Antibody recognition of a Microbacterium response regulator

A surface made of loops and helices poses a mixed chemical problem. Exposed backbone needs hydrogen-bond partners, apolar side chains need cover, and charged groups must find a partner or keep their water. Here the surface belongs to a response regulator transcription factor from Microbacterium, possibly a single domain of it, and the binder is an antibody Fv.

Target: MPRRHSANPGALRVRPTLSPLPELTSREQEVLEALGEGKSTSEIAAALHLSVGTVKGYLSSIMAKWNARDRVQVIVLAVRSGALVLT

Starting design: VH: EVQLVESGGGLVQPGGSLRLSCVASGLTGSISLMSWVRQAPGKGLEWVSAIHTNTKKTYYSDSVKGRFTISRDSSMNTLYLQMDSLRVEDTAVYFCARAEIYVEDPSGPPKFWIDYWGQGTLVTVSS VL: QSVVTQPPSVSAAPGQKVTISCSGGSFNIGSNAVSWYQQLPGTAPKLLIYDNSNRASGIPDRFSGSKSGTSATLDITGLQTGDEADYYCGTWLGSSFSTVFGGGTKLTVL

Computed backbone of the complex, before any changes:
Amino acid sequence: MPRRHSANPGALRVRPTLSPLPELTSREQEVLEALGEGKSTSEIAAALHLSVGTVKGYLSSIMAKWNARDRVQVIVLAVRSGALVLT
Amino acid sequence: EVQLVESGGGLVQPGGSLRLSCVASGLTGSISLMSWVRQAPGKGLEWVSAIHTNTKKTYYSDSVKGRFTISRDSSMNTLYLQMDSLRVEDTAVYFCARAEIYVEDPSGPPKFWIDYWGQGTLVTVSS
Amino acid sequence: QSVVTQPPSVSAAPGQKVTISCSGGSFNIGSNAVSWYQQLPGTAPKLLIYDNSNRASGIPDRFSGSKSGTSATLDITGLQTGDEADYYCGTWLGSSFSTVFGGGTKLTVL
Repeated sequence: MPRRHSANPGALRVRPTLSPLPELTSREQEVLEALGEGKSTSEIAAALHLSVGTVKGYLSSIMAKWNARDRVQVIVLAVRSGALVLT
Repeated sequence: EVQLVESGGGLVQPGGSLRLSCVASGLTGSISLMSWVRQAPGKGLEWVSAIHTNTKKTYYSDSVKGRFTISRDSSMNTLYLQMDSLRVEDTAVYFCARAEIYVEDPSGPPKFWIDYWGQGTLVTVSS
Repeated sequence: QSVVTQPPSVSAAPGQKVTISCSGGSFNIGSNAVSWYQQLPGTAPKLLIYDNSNRASGIPDRFSGSKSGTSATLDITGLQTGDEADYYCGTWLGSSFSTVFGGGTKLTVL
């Protein structure tokens, strides 16, 4: 959304900061869903038959893709975008 | 640039089945809803179904629930609509549509709108 | 019948202004953003307005949208004969991903 490509350059409307989120890989999505179930990194590793280091790698990838500072923000963005449904 | 191309429309008898396809190109790989929207002759737009590109969760209007099935292939380039137990009132042009899901603020609601439409494919259900 | 309503038709002379209304409730327009679509005769719809009032790329500023409460409007000024089309508002229900369209409005430029 360009700030000054509007037809009214003096408009009071501030540019909206709307961001789509990159899609996650199937493995990233599995890790995200396990995180949404409240599993620890160790529990996710056990459930998905991965090392803890690999799970941390997927979490870091999700955070980088979504520009999220921590796993709490990952959960919030996931719920909002529909990438995660909490039941 | 995004292009959506539908195919698979045609003439079918009531109670019959038909499978629509939509081939997408130019998608950016953002979390989206891929949707079918139909328009009966001389009538307005009616949302039919959507699929979430990440979770693959599906959503259906009440008018088609239990009869239609939306799906995407594993390559995520093709959207399908399997239409079973077709009725005369299912006669319409069926459009493929894409809506990216936007987040303005992590604490605010999601937003979406259809930013790309296909050309449509005509389904006629008649004896 | 649509849970989001629009007048079936509107008309005005070239150069004039027309307003198309889109009326809903607290669980659709009242909670969620409104988009507007133009469908020229024999064509697919295209996005005009998103997020209540933002114009899509390439849409001239004589098209504008607004939302107040459970209603939204599309204003078209400087009407041209090429603006004859069907216009649809769109939104969604609650926190679902189910799209809702208004019934559509046929614009005639007399």

All structures and changes in binding come from computation, not experiment. Residues are numbered sequentially along each chain, without an antibody numbering scheme. Each variant is built on and compared with the reference, the best design so far.

1. Light-chain p.Arg55Lys is predicted to be harmless. Neither side chain at this CDR-L2 position makes steady contact with the target, and the charge is conserved. The starting design remains the reference.

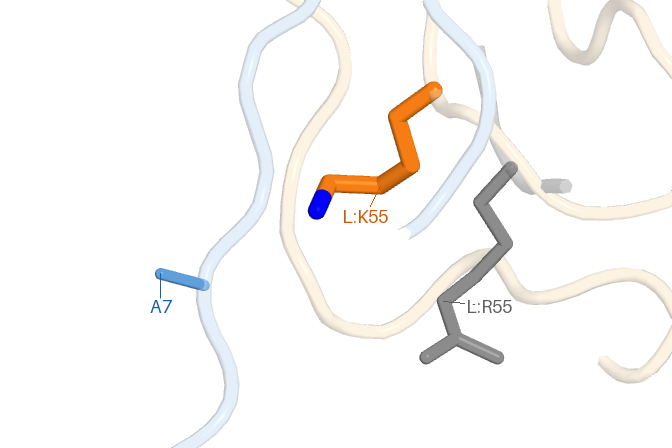
Light-chain p.Arg55Lys near target Ala7, with the old side chain gray, the new one orange and target residues blue. The close-ups each come from a single predicted structure, whose polar contacts are dashed; the discussion ignores those that don't recur across predictions.

2. With heavy-chain p.Glu104Leu + p.Pro109Val + p.Pro110Asp, predicted affinity is far lower. In the reference, these CDR-H3 residues include Glu104, which lies against target Leu18, and Pro110, against target Arg80. The variant cannot be placed reliably and is dropped. Removing adjacent prolines may loosen the loop, but no mutation can be singled out.

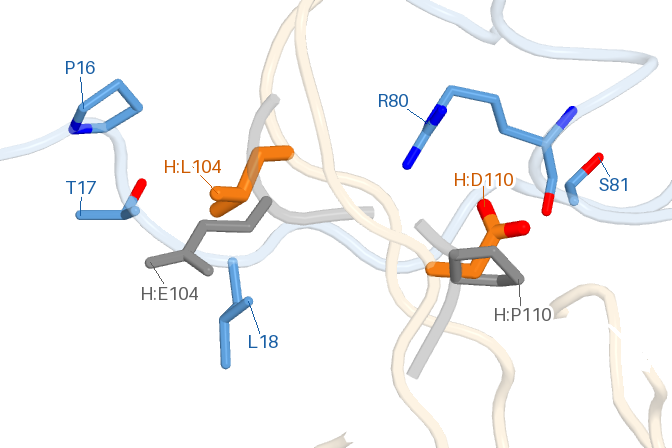
Heavy-chain p.Glu104Leu + p.Pro110Asp with target Pro16, Leu18, Arg80 and Ser81.

3. Heavy-chain p.Ser30Pro + p.Ser107Asn + p.Gly108Asp is predicted to be very harmful. The original serines only graze the target, while the Gly108 backbone hydrogen-bonds to target Arg80. Proline might distort CDR-H1 where it runs along the target, but without a dependable model of the complex this is conjecture. The reference stands.

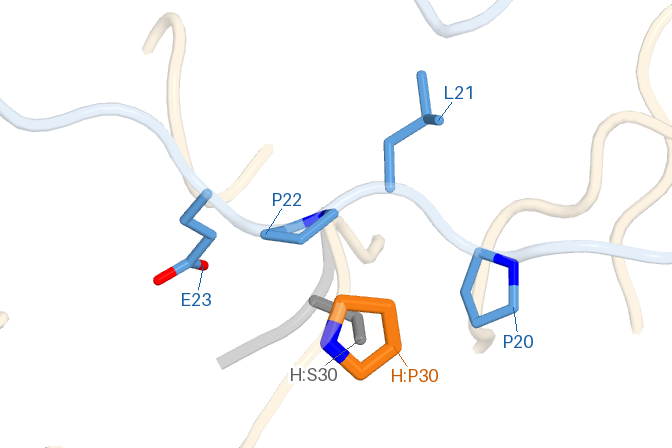
Heavy-chain p.Ser30Pro, laid onto the earlier design's pose, beside target Pro20 to Glu23.

4. Heavy-chain p.Ile101Val + p.Pro106Ser + p.Gly108Ser lowers predicted affinity. Val101 still meets target Ser81, both new serines keep backbone bonds to target Arg80, and Ser106 reaches target Val76. However, heavy-chain Val103 loses its backbone pairing with target Ser19, suggesting that the mutations together shift CDR-H3. They are discarded.

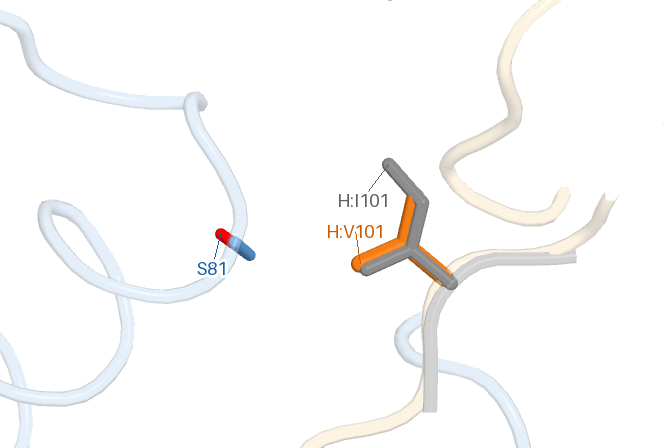
Heavy-chain p.Ile101Val beside target Ser81.

5. Heavy-chain p.Lys57Leu leaves predicted affinity essentially unchanged. Leucine in CDR-H2 rests on target Val85, which lysine only brushes, and heavy-chain His52 gains contact with target Ala83. The apolar match is reasonable but brings no evident benefit, so lysine stays.

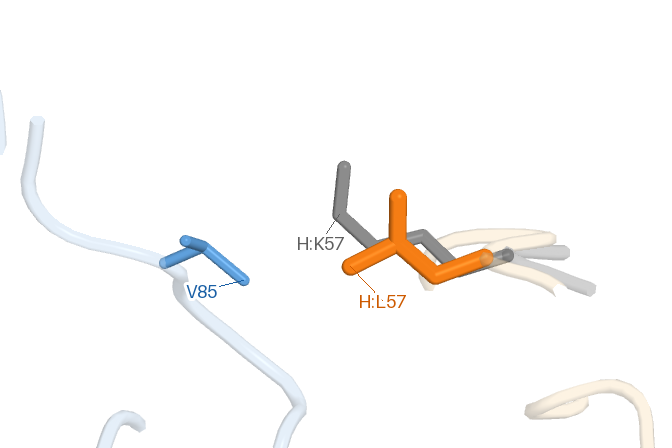
Heavy-chain p.Lys57Leu beside target Val85.

6. For heavy-chain p.Gly29Tyr + p.Pro110Tyr + light-chain p.Phe97Lys, predicted affinity falls sharply. The original residues respectively pair with the backbone of target Glu23 and lie against target Arg80 and Gly82. Added bulk or the new charge could disturb these contacts, but no trustworthy binding geometry emerges to show which. None is kept.

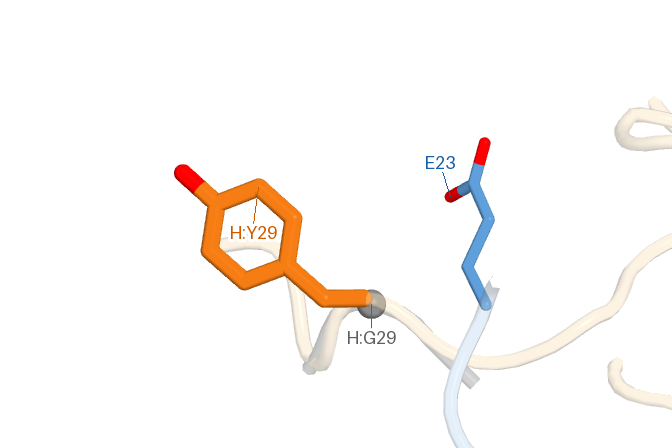
Heavy-chain p.Gly29Tyr beside target Glu23.

7. Heavy-chain p.Asn54Gln is predicted to be very helpful. Asparagine in CDR-H2 touches target Glu23 and hydrogen-bonds to target Gln29 and the Leu24 backbone. Glutamine keeps those bonds and trades the Glu23 contact for packing against Leu24 and Gln29. Its extra methylene probably seats the amide more snugly, outweighing a lost bond from heavy-chain His52 to the target Gly82 backbone. This variant becomes the reference.

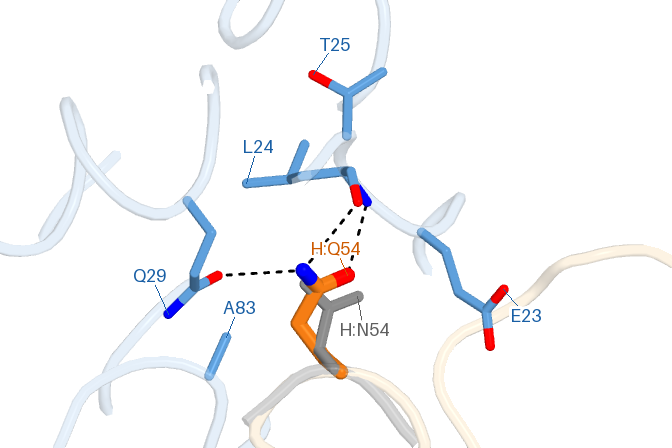
Heavy-chain p.Asn54Gln among target Glu23, Leu24 and Gln29.

8. With heavy-chain p.Pro110Ile, predicted affinity is higher. Proline contacts target Arg80, whereas isoleucine also covers neighboring Ser81, and light-chain Asp51 now meets target Leu18. The branched apolar side chain plausibly fits this helix end more fully. The mutation is carried forward.

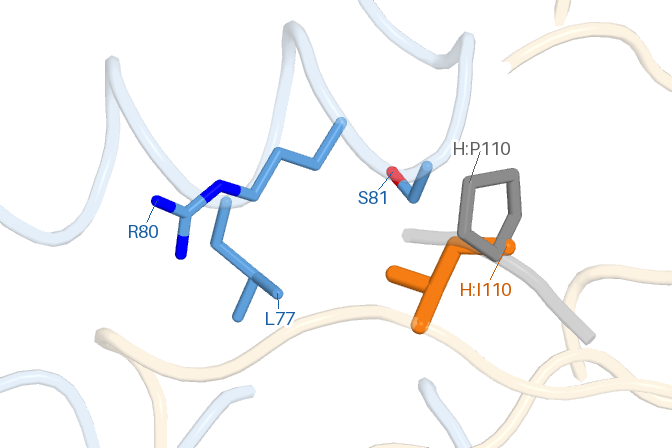
Heavy-chain p.Pro110Ile with target Leu77, Arg80 and Ser81.

9. Heavy-chain p.Glu104Lys is predicted to be harmless. Lysine retains contact with target Leu18 and adds Pro16. Tolerance of a charge reversal suggests that the aliphatic stem matters more here than the tip. The reference keeps glutamate.

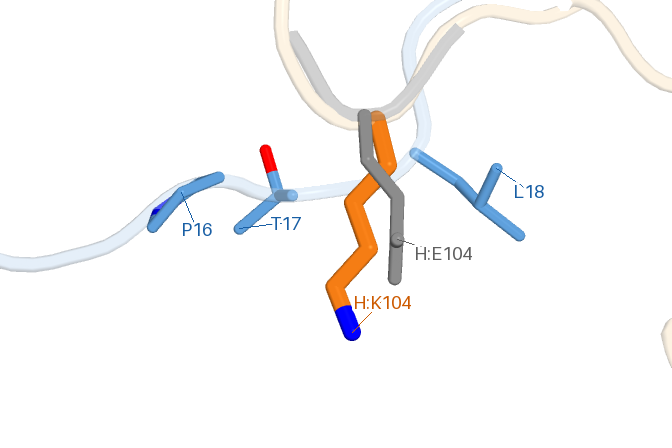
Heavy-chain p.Glu104Lys with target Pro16, Thr17 and Leu18.

10. Heavy-chain p.Ile31Tyr + p.Trp113Tyr + light-chain p.Tyr50Met gives a much lower predicted affinity. Tyr31 keeps the isoleucine's contacts, adds target Pro22 and Ala83, and hydrogen-bonds to target Gln29. Meanwhile heavy-chain Gln54 loses target Leu24, and heavy-chain Thr53 loses its bond to target Glu23. Tyr113 scarcely reaches target Leu18, which tryptophan covers, and light-chain position 50 has no steady contact either way. Crowding of CDR-H2 and weaker cover of Leu18 are both possible causes. The variant is rejected.

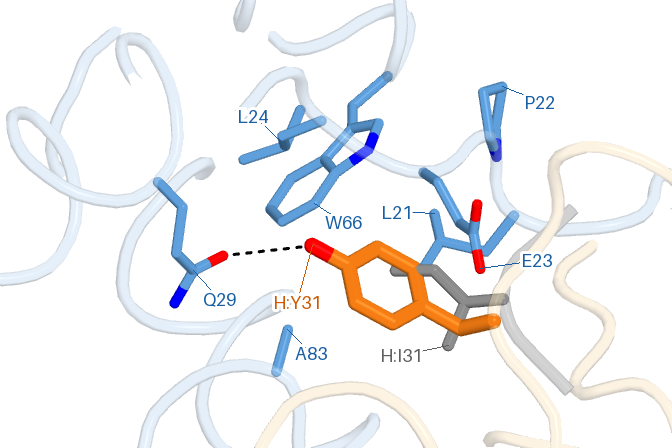
Heavy-chain p.Ile31Tyr among target Leu21, Glu23, Leu24, Gln29 and Trp66.

11. Heavy-chain p.Gly108Asp has no appreciable predicted effect and is not adopted. The backbone bond to target Arg80 persists, no salt bridge appears, and contacts elsewhere are reshuffled. This casts suspicion on the other mutations in variant 3, although the reference has since changed.

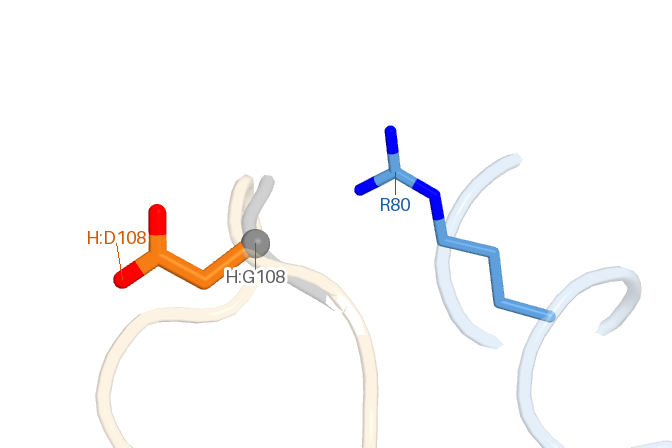
Heavy-chain p.Gly108Asp beside target Arg80.

12. Heavy-chain p.Tyr102Arg + p.Lys111Thr + light-chain p.Asn54Leu is predicted to be helpful. Arg102 preserves tyrosine's packing along target Leu18, Ser19 and Pro20 and adds a hydrogen bond to the Leu18 backbone. Thr111 sits against Leu18, which lysine by now only skims, and light-chain Leu54 reaches target Pro16. Light-chain Tyr50 and Arg55 gain bonds to target Arg15, while heavy-chain Val103 and Glu104 slip off target Leu21 and Leu18 respectively. A closer grip on this loop may explain the gain, though credit cannot be divided. All three mutations enter the reference.

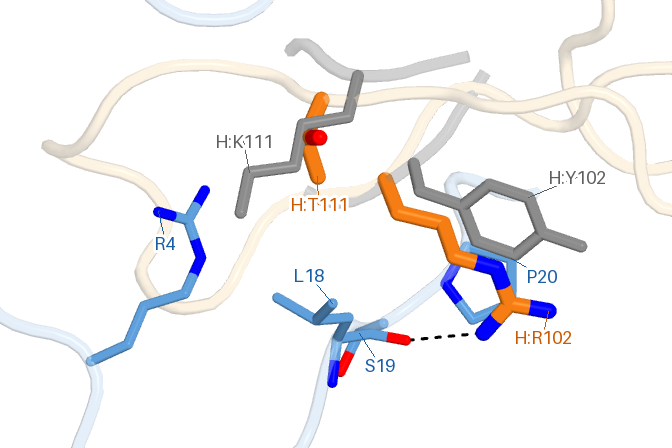
Heavy-chain p.Tyr102Arg + p.Lys111Thr with target Leu18, Ser19 and Pro20.

13. Predicted affinity holds steady with heavy-chain p.Pro106Asn. Proline now makes only glancing contacts around target Trp66 and Leu77, whereas asparagine hydrogen-bonds to target Ser19. Some packing returns elsewhere, but the light-chain bonds to target Arg15 disappear. The changes may cancel, and proline is retained.

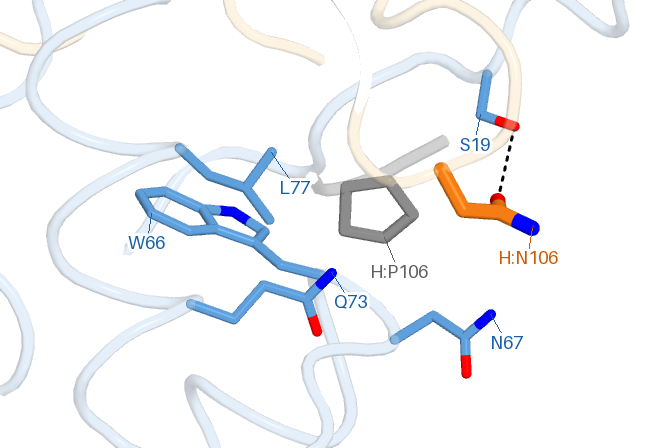
Heavy-chain p.Pro106Asn with target Ser19, Trp66 and Leu77.

14. Light-chain p.Arg55Asp is predicted to be harmless. Arginine bonds through its backbone to target Arg15 but also brings like charges together. Aspartate makes no steady contact, so relief of repulsion may offset the lost bond, or neither may matter much. The reference is unchanged.

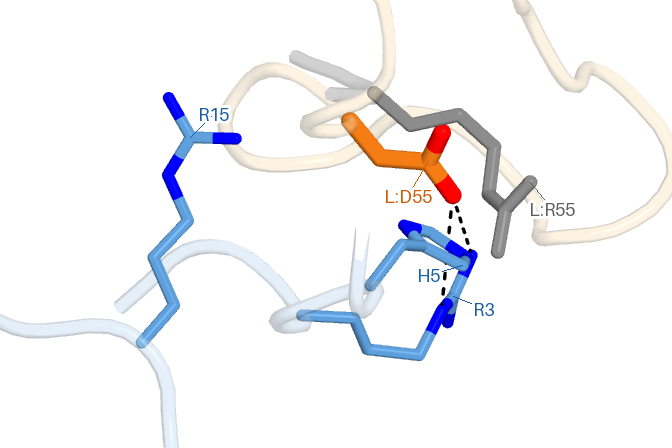
Light-chain p.Arg55Asp near target Arg3, His5 and Arg15.

15. Heavy-chain p.Gly108Tyr is predicted to be severely harmful. The backbone bond to target Arg80 survives and the ring meets target Pro2, but the light chain loses its bonds to target Arg15 and its packing on Pro16. Since aspartate is tolerated here, bulk seems the likelier problem, perhaps by displacing the target's N-terminal segment. Glycine stays.

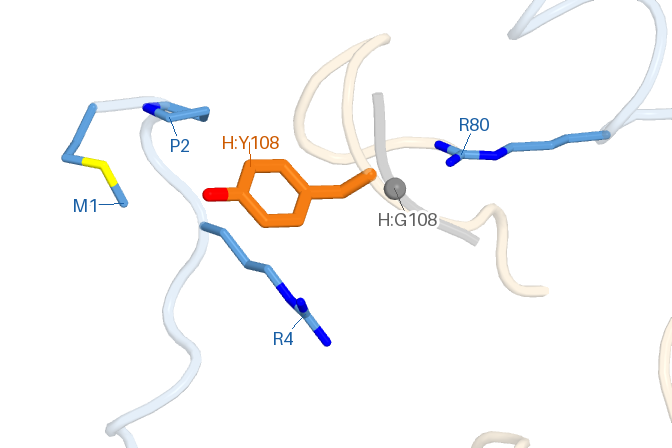
Heavy-chain p.Gly108Tyr with target Pro2, Arg4 and Arg80.

16. Heavy-chain p.Ile31Leu is neutral in predicted affinity and is not kept. Like isoleucine, leucine pairs with the target Leu21 backbone and nestles against target Leu21, Glu23 and Trp66. The light-chain bonds to target Arg15 again vanish without a net penalty, suggesting that they contribute little.

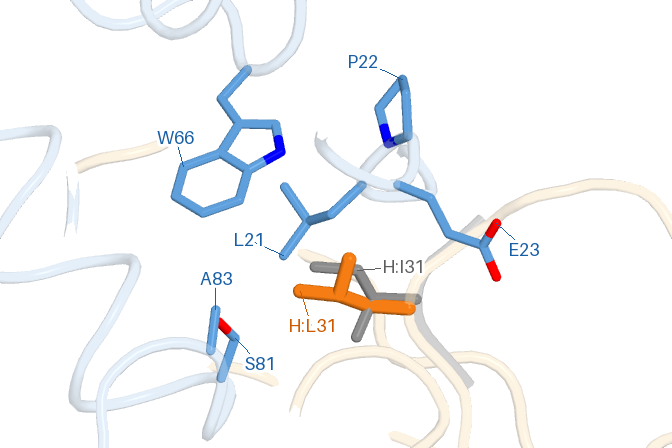
Heavy-chain p.Ile31Leu among target Leu21, Glu23 and Trp66.

17. With heavy-chain p.Gly29Gln + p.Arg102Met + light-chain p.Phe97His, predicted affinity is far lower. Position 29 still pairs with the target Glu23 backbone. Methionine preserves arginine's packing but loses the bond to the target Leu18 backbone, and histidine gives up phenylalanine's contact with target Ser81 and Gly82. The light chain also releases target Arg15 and Pro16. Several losses may share the blame, and the reference stands.

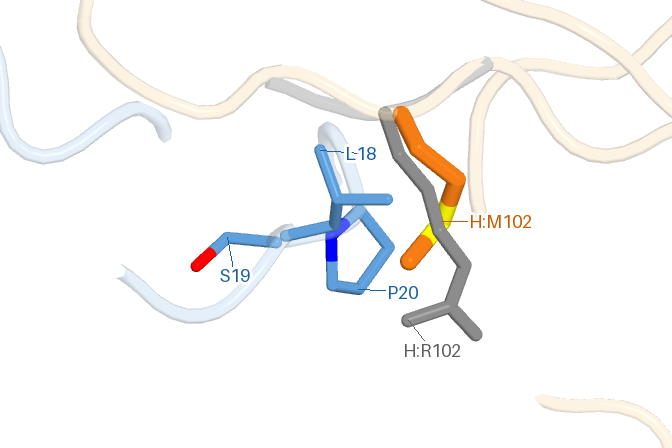
Heavy-chain p.Arg102Met along target Leu18, Ser19 and Pro20.

18. Light-chain p.Tyr50Ile is predicted to be harmless. The framework tyrosine hydrogen-bonds to target Arg15 and leans on target Leu18, while isoleucine merely brushes Arg15. Those contacts appear dispensable, perhaps because the heavy chain already covers Leu18. Tyrosine is retained.

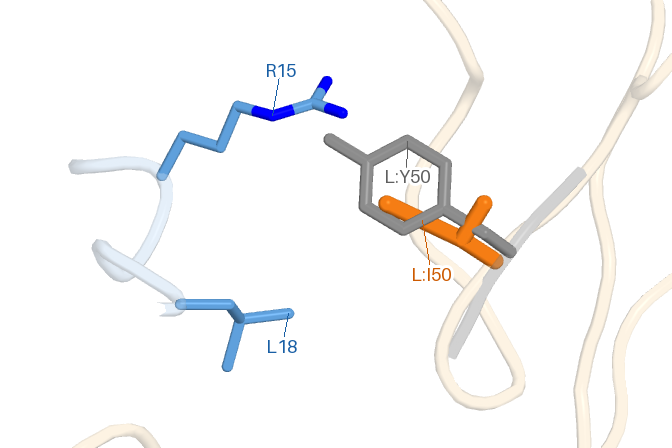
Light-chain p.Tyr50Ile with target Arg15 and Leu18.

The best design is variant 12, with far higher predicted affinity than the start. It carries heavy-chain p.Asn54Gln + p.Tyr102Arg + p.Pro110Ile + p.Lys111Thr and light-chain p.Asn54Leu, and its interface is modelled with confidence.

Final design: VH: EVQLVESGGGLVQPGGSLRLSCVASGLTGSISLMSWVRQAPGKGLEWVSAIHTQTKKTYYSDSVKGRFTISRDSSMNTLYLQMDSLRVEDTAVYFCARAEIRVEDPSGPITFWIDYWGQGTLVTVSS VL: QSVVTQPPSVSAAPGQKVTISCSGGSFNIGSNAVSWYQQLPGTAPKLLIYDNSLRASGIPDRFSGSKSGTSATLDITGLQTGDEADYYCGTWLGSSFSTVFGGGTKLTVL

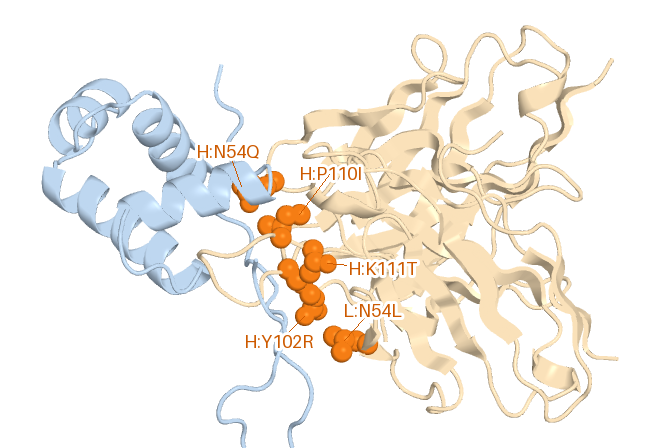
The final complex, with the target pale blue, the binder pale orange and side chains that differ from the start as orange spheres.

The predictions favor a binder that follows the target's loop from Pro16 to Leu24 while covering Arg80 to Gly82. The clearest preferences are glutamine at heavy-chain 54, whose amide reaches target Leu24 and Gln29, and branched, apolar isoleucine at heavy-chain 110, over target Arg80 and Ser81. Heavy-chain 29, 31 and 103 supply backbone pairing, with a medium aliphatic side chain suiting position 31. A long hydrogen-bond donor at heavy-chain 102, threonine at heavy-chain 111 and leucine at light-chain 54 are favored as a group.

The predictions argue against a bulky ring at heavy-chain 108. Less certainly, because the evidence comes from combined mutations, they favor keeping heavy-chain Gly29 and Trp113 and light-chain Phe97, and avoiding proline at heavy-chain 30 or tyrosine at heavy-chain 31. Charge changes at heavy-chain 104 or light-chain 55, and bonds to target Arg15, offer little predicted return.